A proline in a short helix sits beside a leucine on the target, an OmpA family protein from an unclassified Sphingomonas. The site around it includes a tyrosine on a strand, a glutamate on another helix, and loops that carry arginines. The binder is a nanobody, and residues are numbered sequentially along each chain rather than by an antibody scheme.

Target: MPGLLLPALIASALVTAAPAQEVQRHSTVYFTPDSVEVVPEAEPALDYVVQAMLAHPEMRARLSGHTDRVGTTDYNLGKSQRMAASVARYLSDHGILPARISTIAYGETRPAVATADGARNPLNRRVEIELIGG

Starting nanobody: QVQLQESGGGLVEAGGSLRLSCLGSGLTVKFEVMGWFRQAPGKEREFVASIVWEDDETNYADSVKGRFTISRDNAKNTVYLQMSSLKPEDTAVYYCAGLTRSSIKVWGQGTQVTVSS

Every structure and every effect on binding here is computed, not measured.

At the start, the binder's CDR1 lies against that proline, Pro122, and against Leu123 and Arg125. CDR2 and the framework meet the target loop holding Val113, Arg120 and Asn121, while CDR3 reaches Tyr30, Phe31, Thr32 and Glu41. Each variant is made from the best design so far, the incumbent, and is compared with it.

S50T, in CDR2, is predicted to improve binding and gives a new incumbent. Ser50 hydrogen-bonds to the target's Asn121, and threonine keeps that bond while also packing against Val113. Its extra methyl group probably adds nonpolar contact without sacrificing the hydroxyl. Elsewhere, the binder's Phe37 and Lys105 now touch Leu123 and its Asn59 reaches Thr115, although its Ser103 loses a hydrogen bond to the backbone of Phe31.

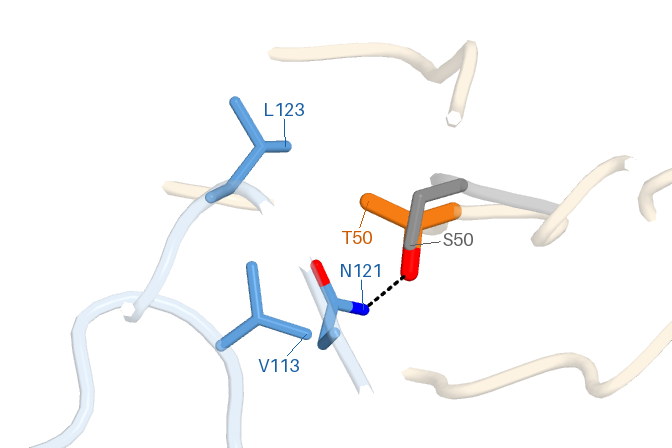
S50T is shown with the old side chain in gray, the new one in orange, and the target's Val113, Asn121 and Leu123 in blue. Each close-up shows one of several predicted models, with close polar atoms joined by dashes; the text counts only contacts that most of the models share.

K105P, in CDR3, leaves the ranking about the same, so the incumbent stays. Lys105 hydrogen-bonds to the target's Tyr30 and lies against both Tyr30 and Leu123. Proline retains only the packing on Tyr30, which suggests that the lysine's other contacts are dispensable or that the rigid ring makes up for them.

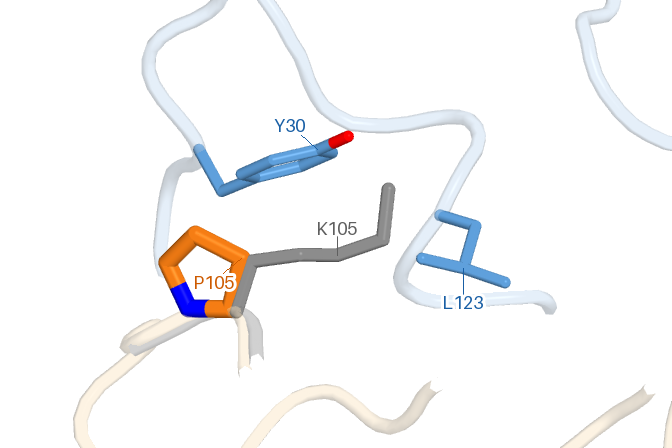
K105P is shown with the target's Tyr30 and Leu123.

With S103A, also in CDR3, the variant ranks better and becomes the incumbent. By this stage Ser103 rests only on the target's Tyr30, whereas alanine touches both Tyr30 and Phe31. A hydroxyl is costly to bury without a partner, so a nonpolar side chain plausibly suits these aromatic neighbours better.

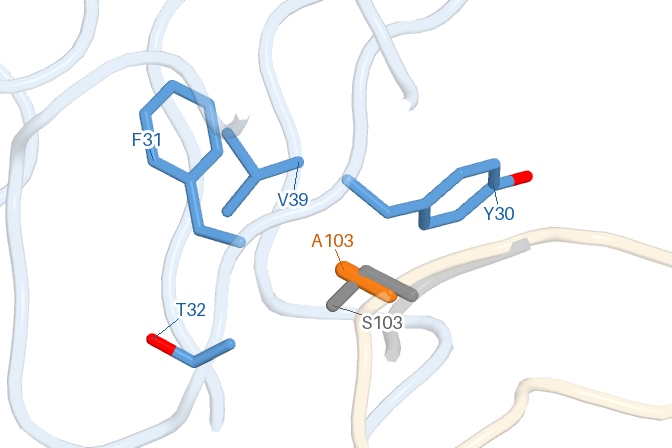
S103A appears beside the target's Tyr30, Phe31, Thr32 and Val39.

Pairing E32Y in CDR1 with T50S in CDR2 is predicted to impair binding severely, and neither edit is kept. In the incumbent, Glu32 lies against the target's Pro122 and forms a salt bridge with Arg125, while Thr50 engages Val113 and Asn121. The variant cannot be placed reliably on the target, so its contacts are unknown. It both removes a charge and undoes an earlier gain, and the blame cannot be divided between the two.

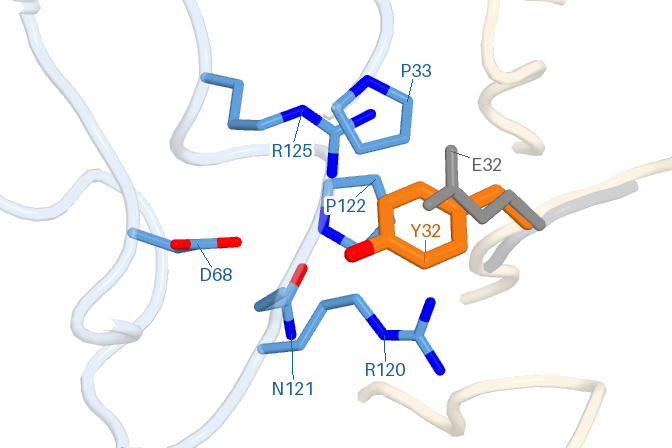
E32Y is shown near the target's Arg120, Pro122 and Arg125, with the variant laid onto the earlier design's pose.

V52L, in CDR2, ranks better and is carried forward. Val52 only grazes the target's Arg120, Asn121 and Pro122, but leucine settles against Arg120 and Pro122. The extra carbon seems to close a gap. Although arginine ends in a charge, its long hydrocarbon stem can partner a nonpolar side chain.

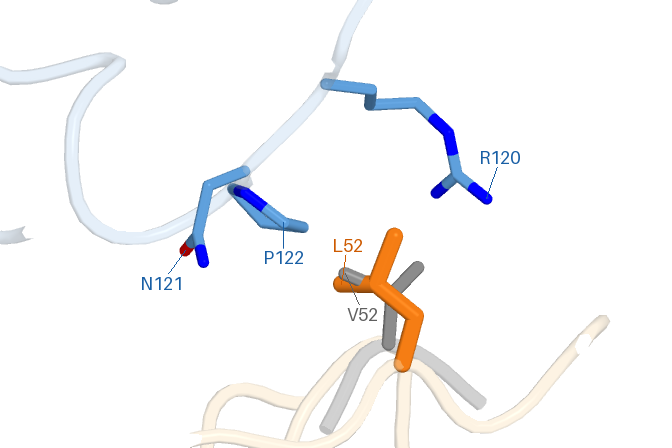
V52L is drawn with the target's Arg120, Asn121 and Pro122.

Back in CDR3, A103L is predicted to improve binding, and this variant takes over as the incumbent. Leucine keeps alanine's contacts with the target's Tyr30 and Phe31 and extends to Thr32 and Val39, apparently filling space that a methyl group leaves empty. Farther away, the binder's Phe47 gains contact with Ala114, and the target's Arg120 switches its salt bridge from the binder's Glu32 to Asp55.

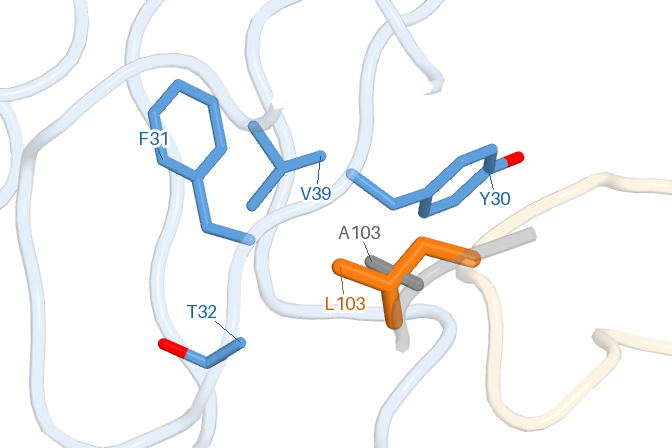
A103L is shown among the target's Tyr30, Phe31, Thr32 and Val39.

E54D, in CDR2, makes no clear difference to the ranking and is not kept. Glu54 forms a salt bridge with the target's Arg120 in the starting design, but in the incumbent it merely brushes that residue. The shorter aspartate has no consistent contact with the target, and there was probably little to lose.

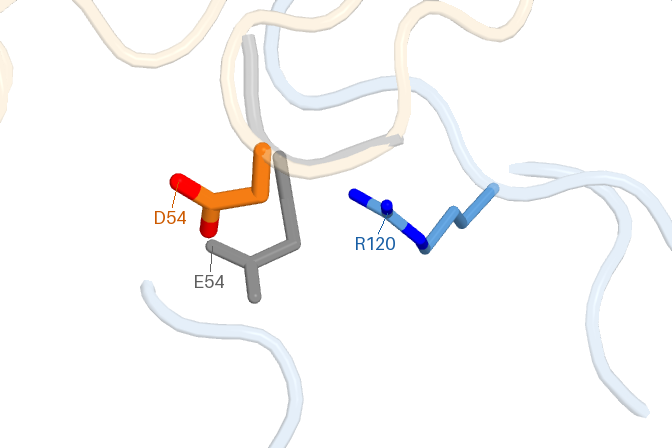
E54D is shown with the target's Arg120.

E54I ranks about level with the incumbent, which stays in place. Isoleucine, like the glutamate it replaces, makes only glancing contact with the target's Arg120. Trading an acid for a branched hydrocarbon with so little effect suggests that this design does not depend on a charge here.

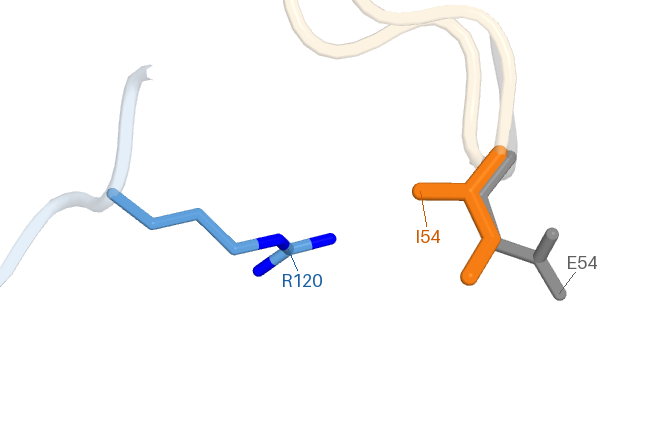
E54I is shown with the target's Arg120.

L52F is predicted to impair binding, so Leu52 remains. Phenylalanine keeps leucine's contacts with the target's Arg120 and Pro122 and adds Asn121, while the binder's Glu57 gains a salt bridge to Arg120. However, the binder's Glu32 loses its salt bridge to Arg125, Thr50 its hydrogen bond to Asn121, and Asn59 its contact with Thr115. The ring may be too bulky, gaining contact for itself at the expense of the surrounding interface.

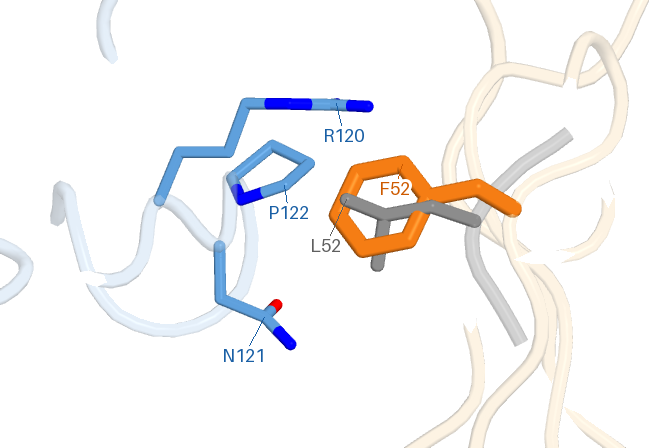
L52F appears beside the target's Arg120, Asn121 and Pro122.

The variant carrying L52H and K105R ranks worse and is set aside. His52 touches the target's Arg120 but gives up leucine's contact with Pro122, and the binder's Thr50 again loses its hydrogen bond to Asn121. Arg105 reproduces the lysine's contacts with Tyr30 and Leu123. That makes the more polar histidine ring the likelier cause, although neither edit is tested alone.

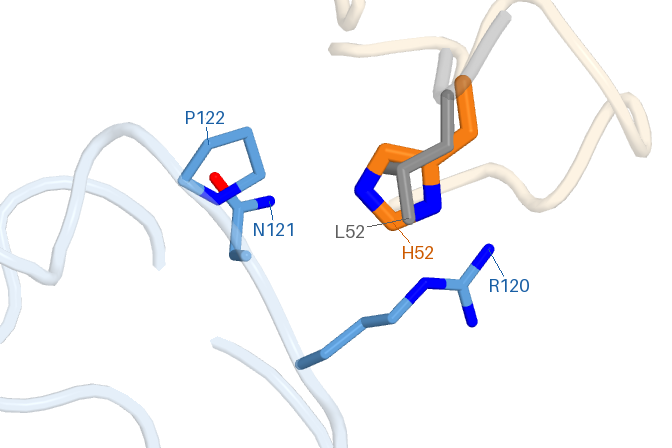
L52H is drawn with the target's Arg120, Asn121 and Pro122.

V33R, in CDR1, ranks far worse, leaving the incumbent unchanged. Val33 sits against the target's Pro122 and Leu123, and with arginine there the prediction finds no trustworthy arrangement of the complex. A long, charged side chain is presumably a poor match for a nonpolar patch that compact valine fits.

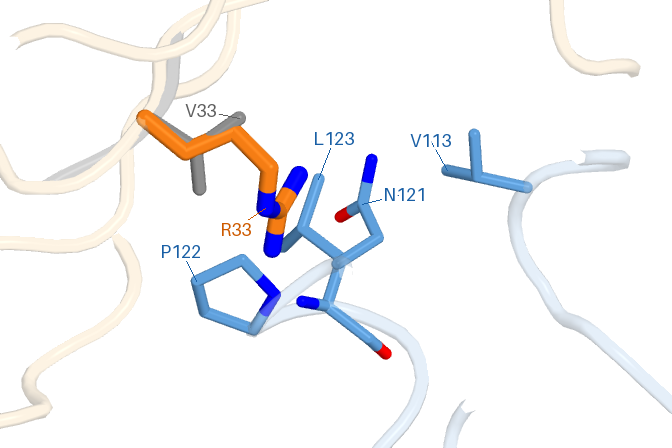
V33R is shown near the target's Pro122 and Leu123, with the variant laid onto the earlier design's pose.

Together, R101K and K105P in CDR3 are predicted to improve binding, and both pass into the incumbent. Neither arginine nor lysine at position 101 holds a lasting contact with the target. Pro105 again keeps the packing on the target's Tyr30 while dropping the hydrogen bond and the Leu123 contact, so the contacts do not explain the gain. Proline may steady the loop, but K105P alone was neutral in an earlier incumbent, and the credit belongs to the pair.

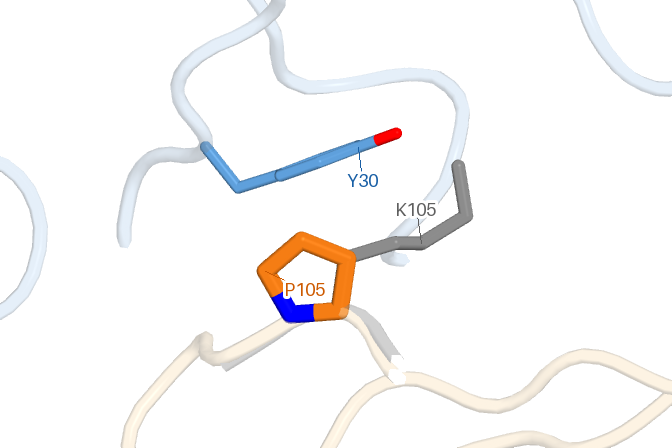
K105P is shown beside the target's Tyr30, with the old binder laid onto the new pose.

Combining E32Y with L52I gives a variant that ranks far worse and is dropped. Tyr32 still lies against the target's Pro122, but offers Arg125 a hydrogen bond in place of a salt bridge. Leu52 only skims Arg120, Asn121 and Pro122 in this incumbent, whereas Ile52 packs against Asn121. Both variants containing E32Y fare very badly, which points toward the lost charge pairing, though each carries a second edit that could contribute.

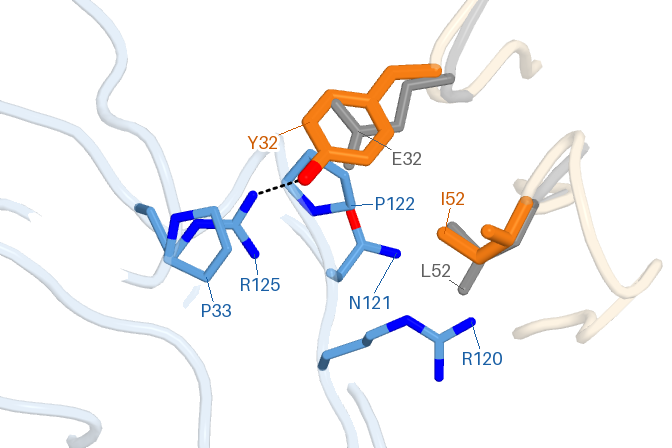
E32Y and L52I are shown with the target's Arg120, Asn121, Pro122 and Arg125.

I104P, in CDR3, is predicted to impair binding greatly and is not kept. Ile104 rests on the target's Glu41, which proline hardly reaches, and the neighbouring Leu103 loses its hold on Thr32 and Val39. Proline restricts the backbone and has no amide hydrogen, so it may bend the loop out of position here, even though it is accepted one residue along.

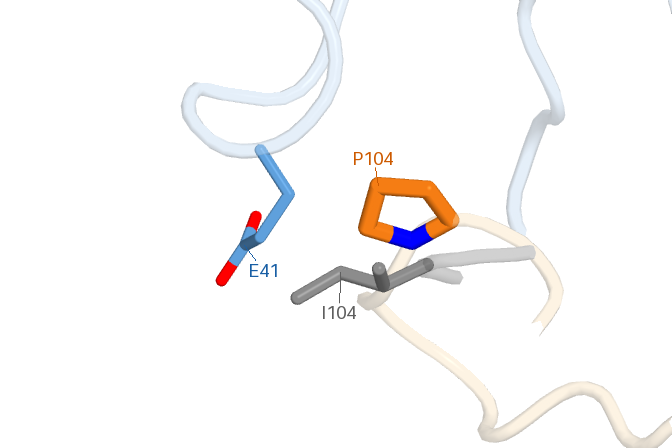
I104P is drawn with the target's Glu41.

With S102R, in CDR3, the ranking is essentially unchanged and the incumbent stands. Ser102 already touches the target's Glu41, and arginine adds a salt bridge to that contact. The new attraction may be offset by the cost of stripping water from both charges and restraining a flexible side chain.

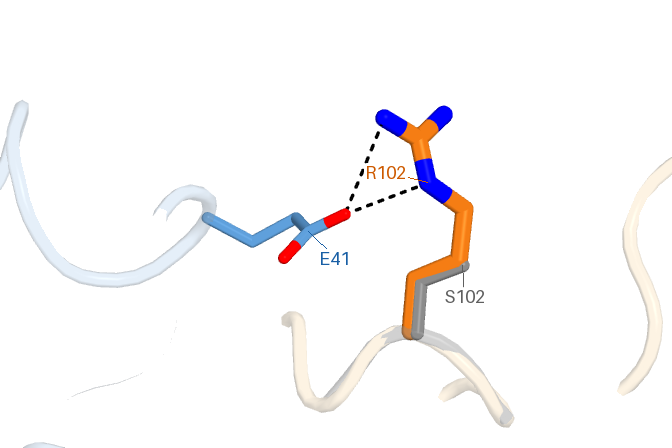
S102R appears beside the target's Glu41.

E54D, tried on the present incumbent, again ranks about the same and is not adopted. This time Glu54 does form a salt bridge with the target's Arg120, and aspartate preserves it. Either length of acid appears able to reach the flexible arginine.

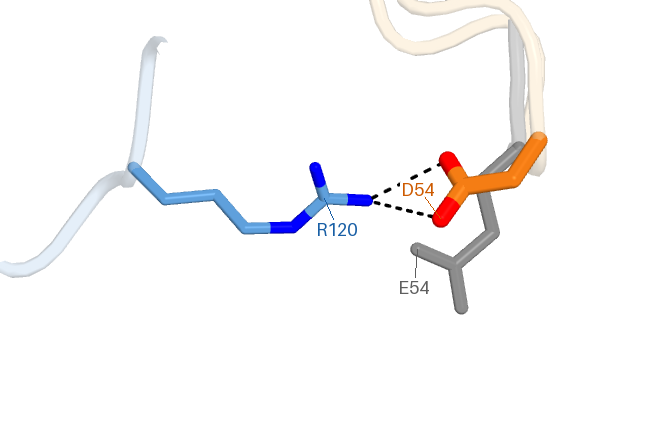
E54D is drawn beside the target's Arg120.

The best design overall is the incumbent that emerged from R101K and K105P. It carries S50T, V52L, R101K, S103L (by way of alanine) and K105P, ranks far better than the starting nanobody, and has a confidently predicted interface.

Final nanobody: QVQLQESGGGLVEAGGSLRLSCLGSGLTVKFEVMGWFRQAPGKEREFVATILWEDDETNYADSVKGRFTISRDNAKNTVYLQMSSLKPEDTAVYYCAGLTKSLIPVWGQGTQVTVSS

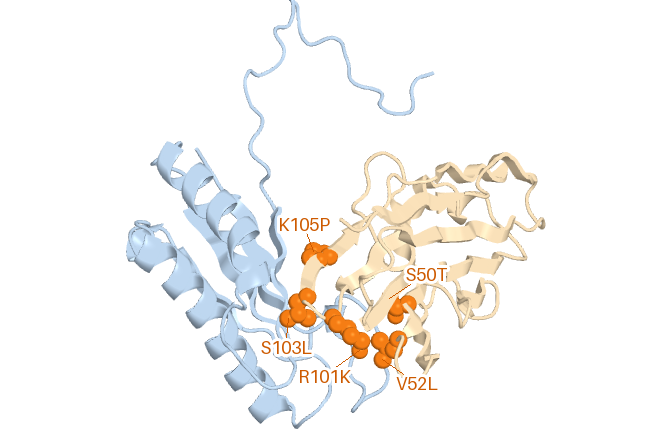
The whole final complex is shown with the target in pale blue, the binder in pale orange, and the side chains that differ from the start as orange spheres.

The predictions favor a binder that covers this target's nonpolar surfaces closely. The target's Pro122 and Leu123 are covered by the binder's Val33, Phe37 and Leu99, and the loop around Val113 by its Phe47 and Asn59. In CDR3, position 103 does best with leucine, which spans the target's Tyr30, Phe31, Thr32 and Val39, with isoleucine next to it at 104. Leucine is also the best residue tried at 52, where a medium-sized aliphatic side chain seems to fit.

Among polar contacts, the predictions favor threonine at binder position 50, bonding to Asn121 while touching Val113, and probably glutamate at 32, paired with Arg125. Positions 54 and 102 tolerate the edits tried, with no clear reward for charge, and proline at 105 is favored in company with Lys101. The choices to avoid are arginine at 33, proline at 104 and phenylalanine at 52, along with, on the less direct evidence of paired edits, tyrosine at 32 and histidine or isoleucine at 52.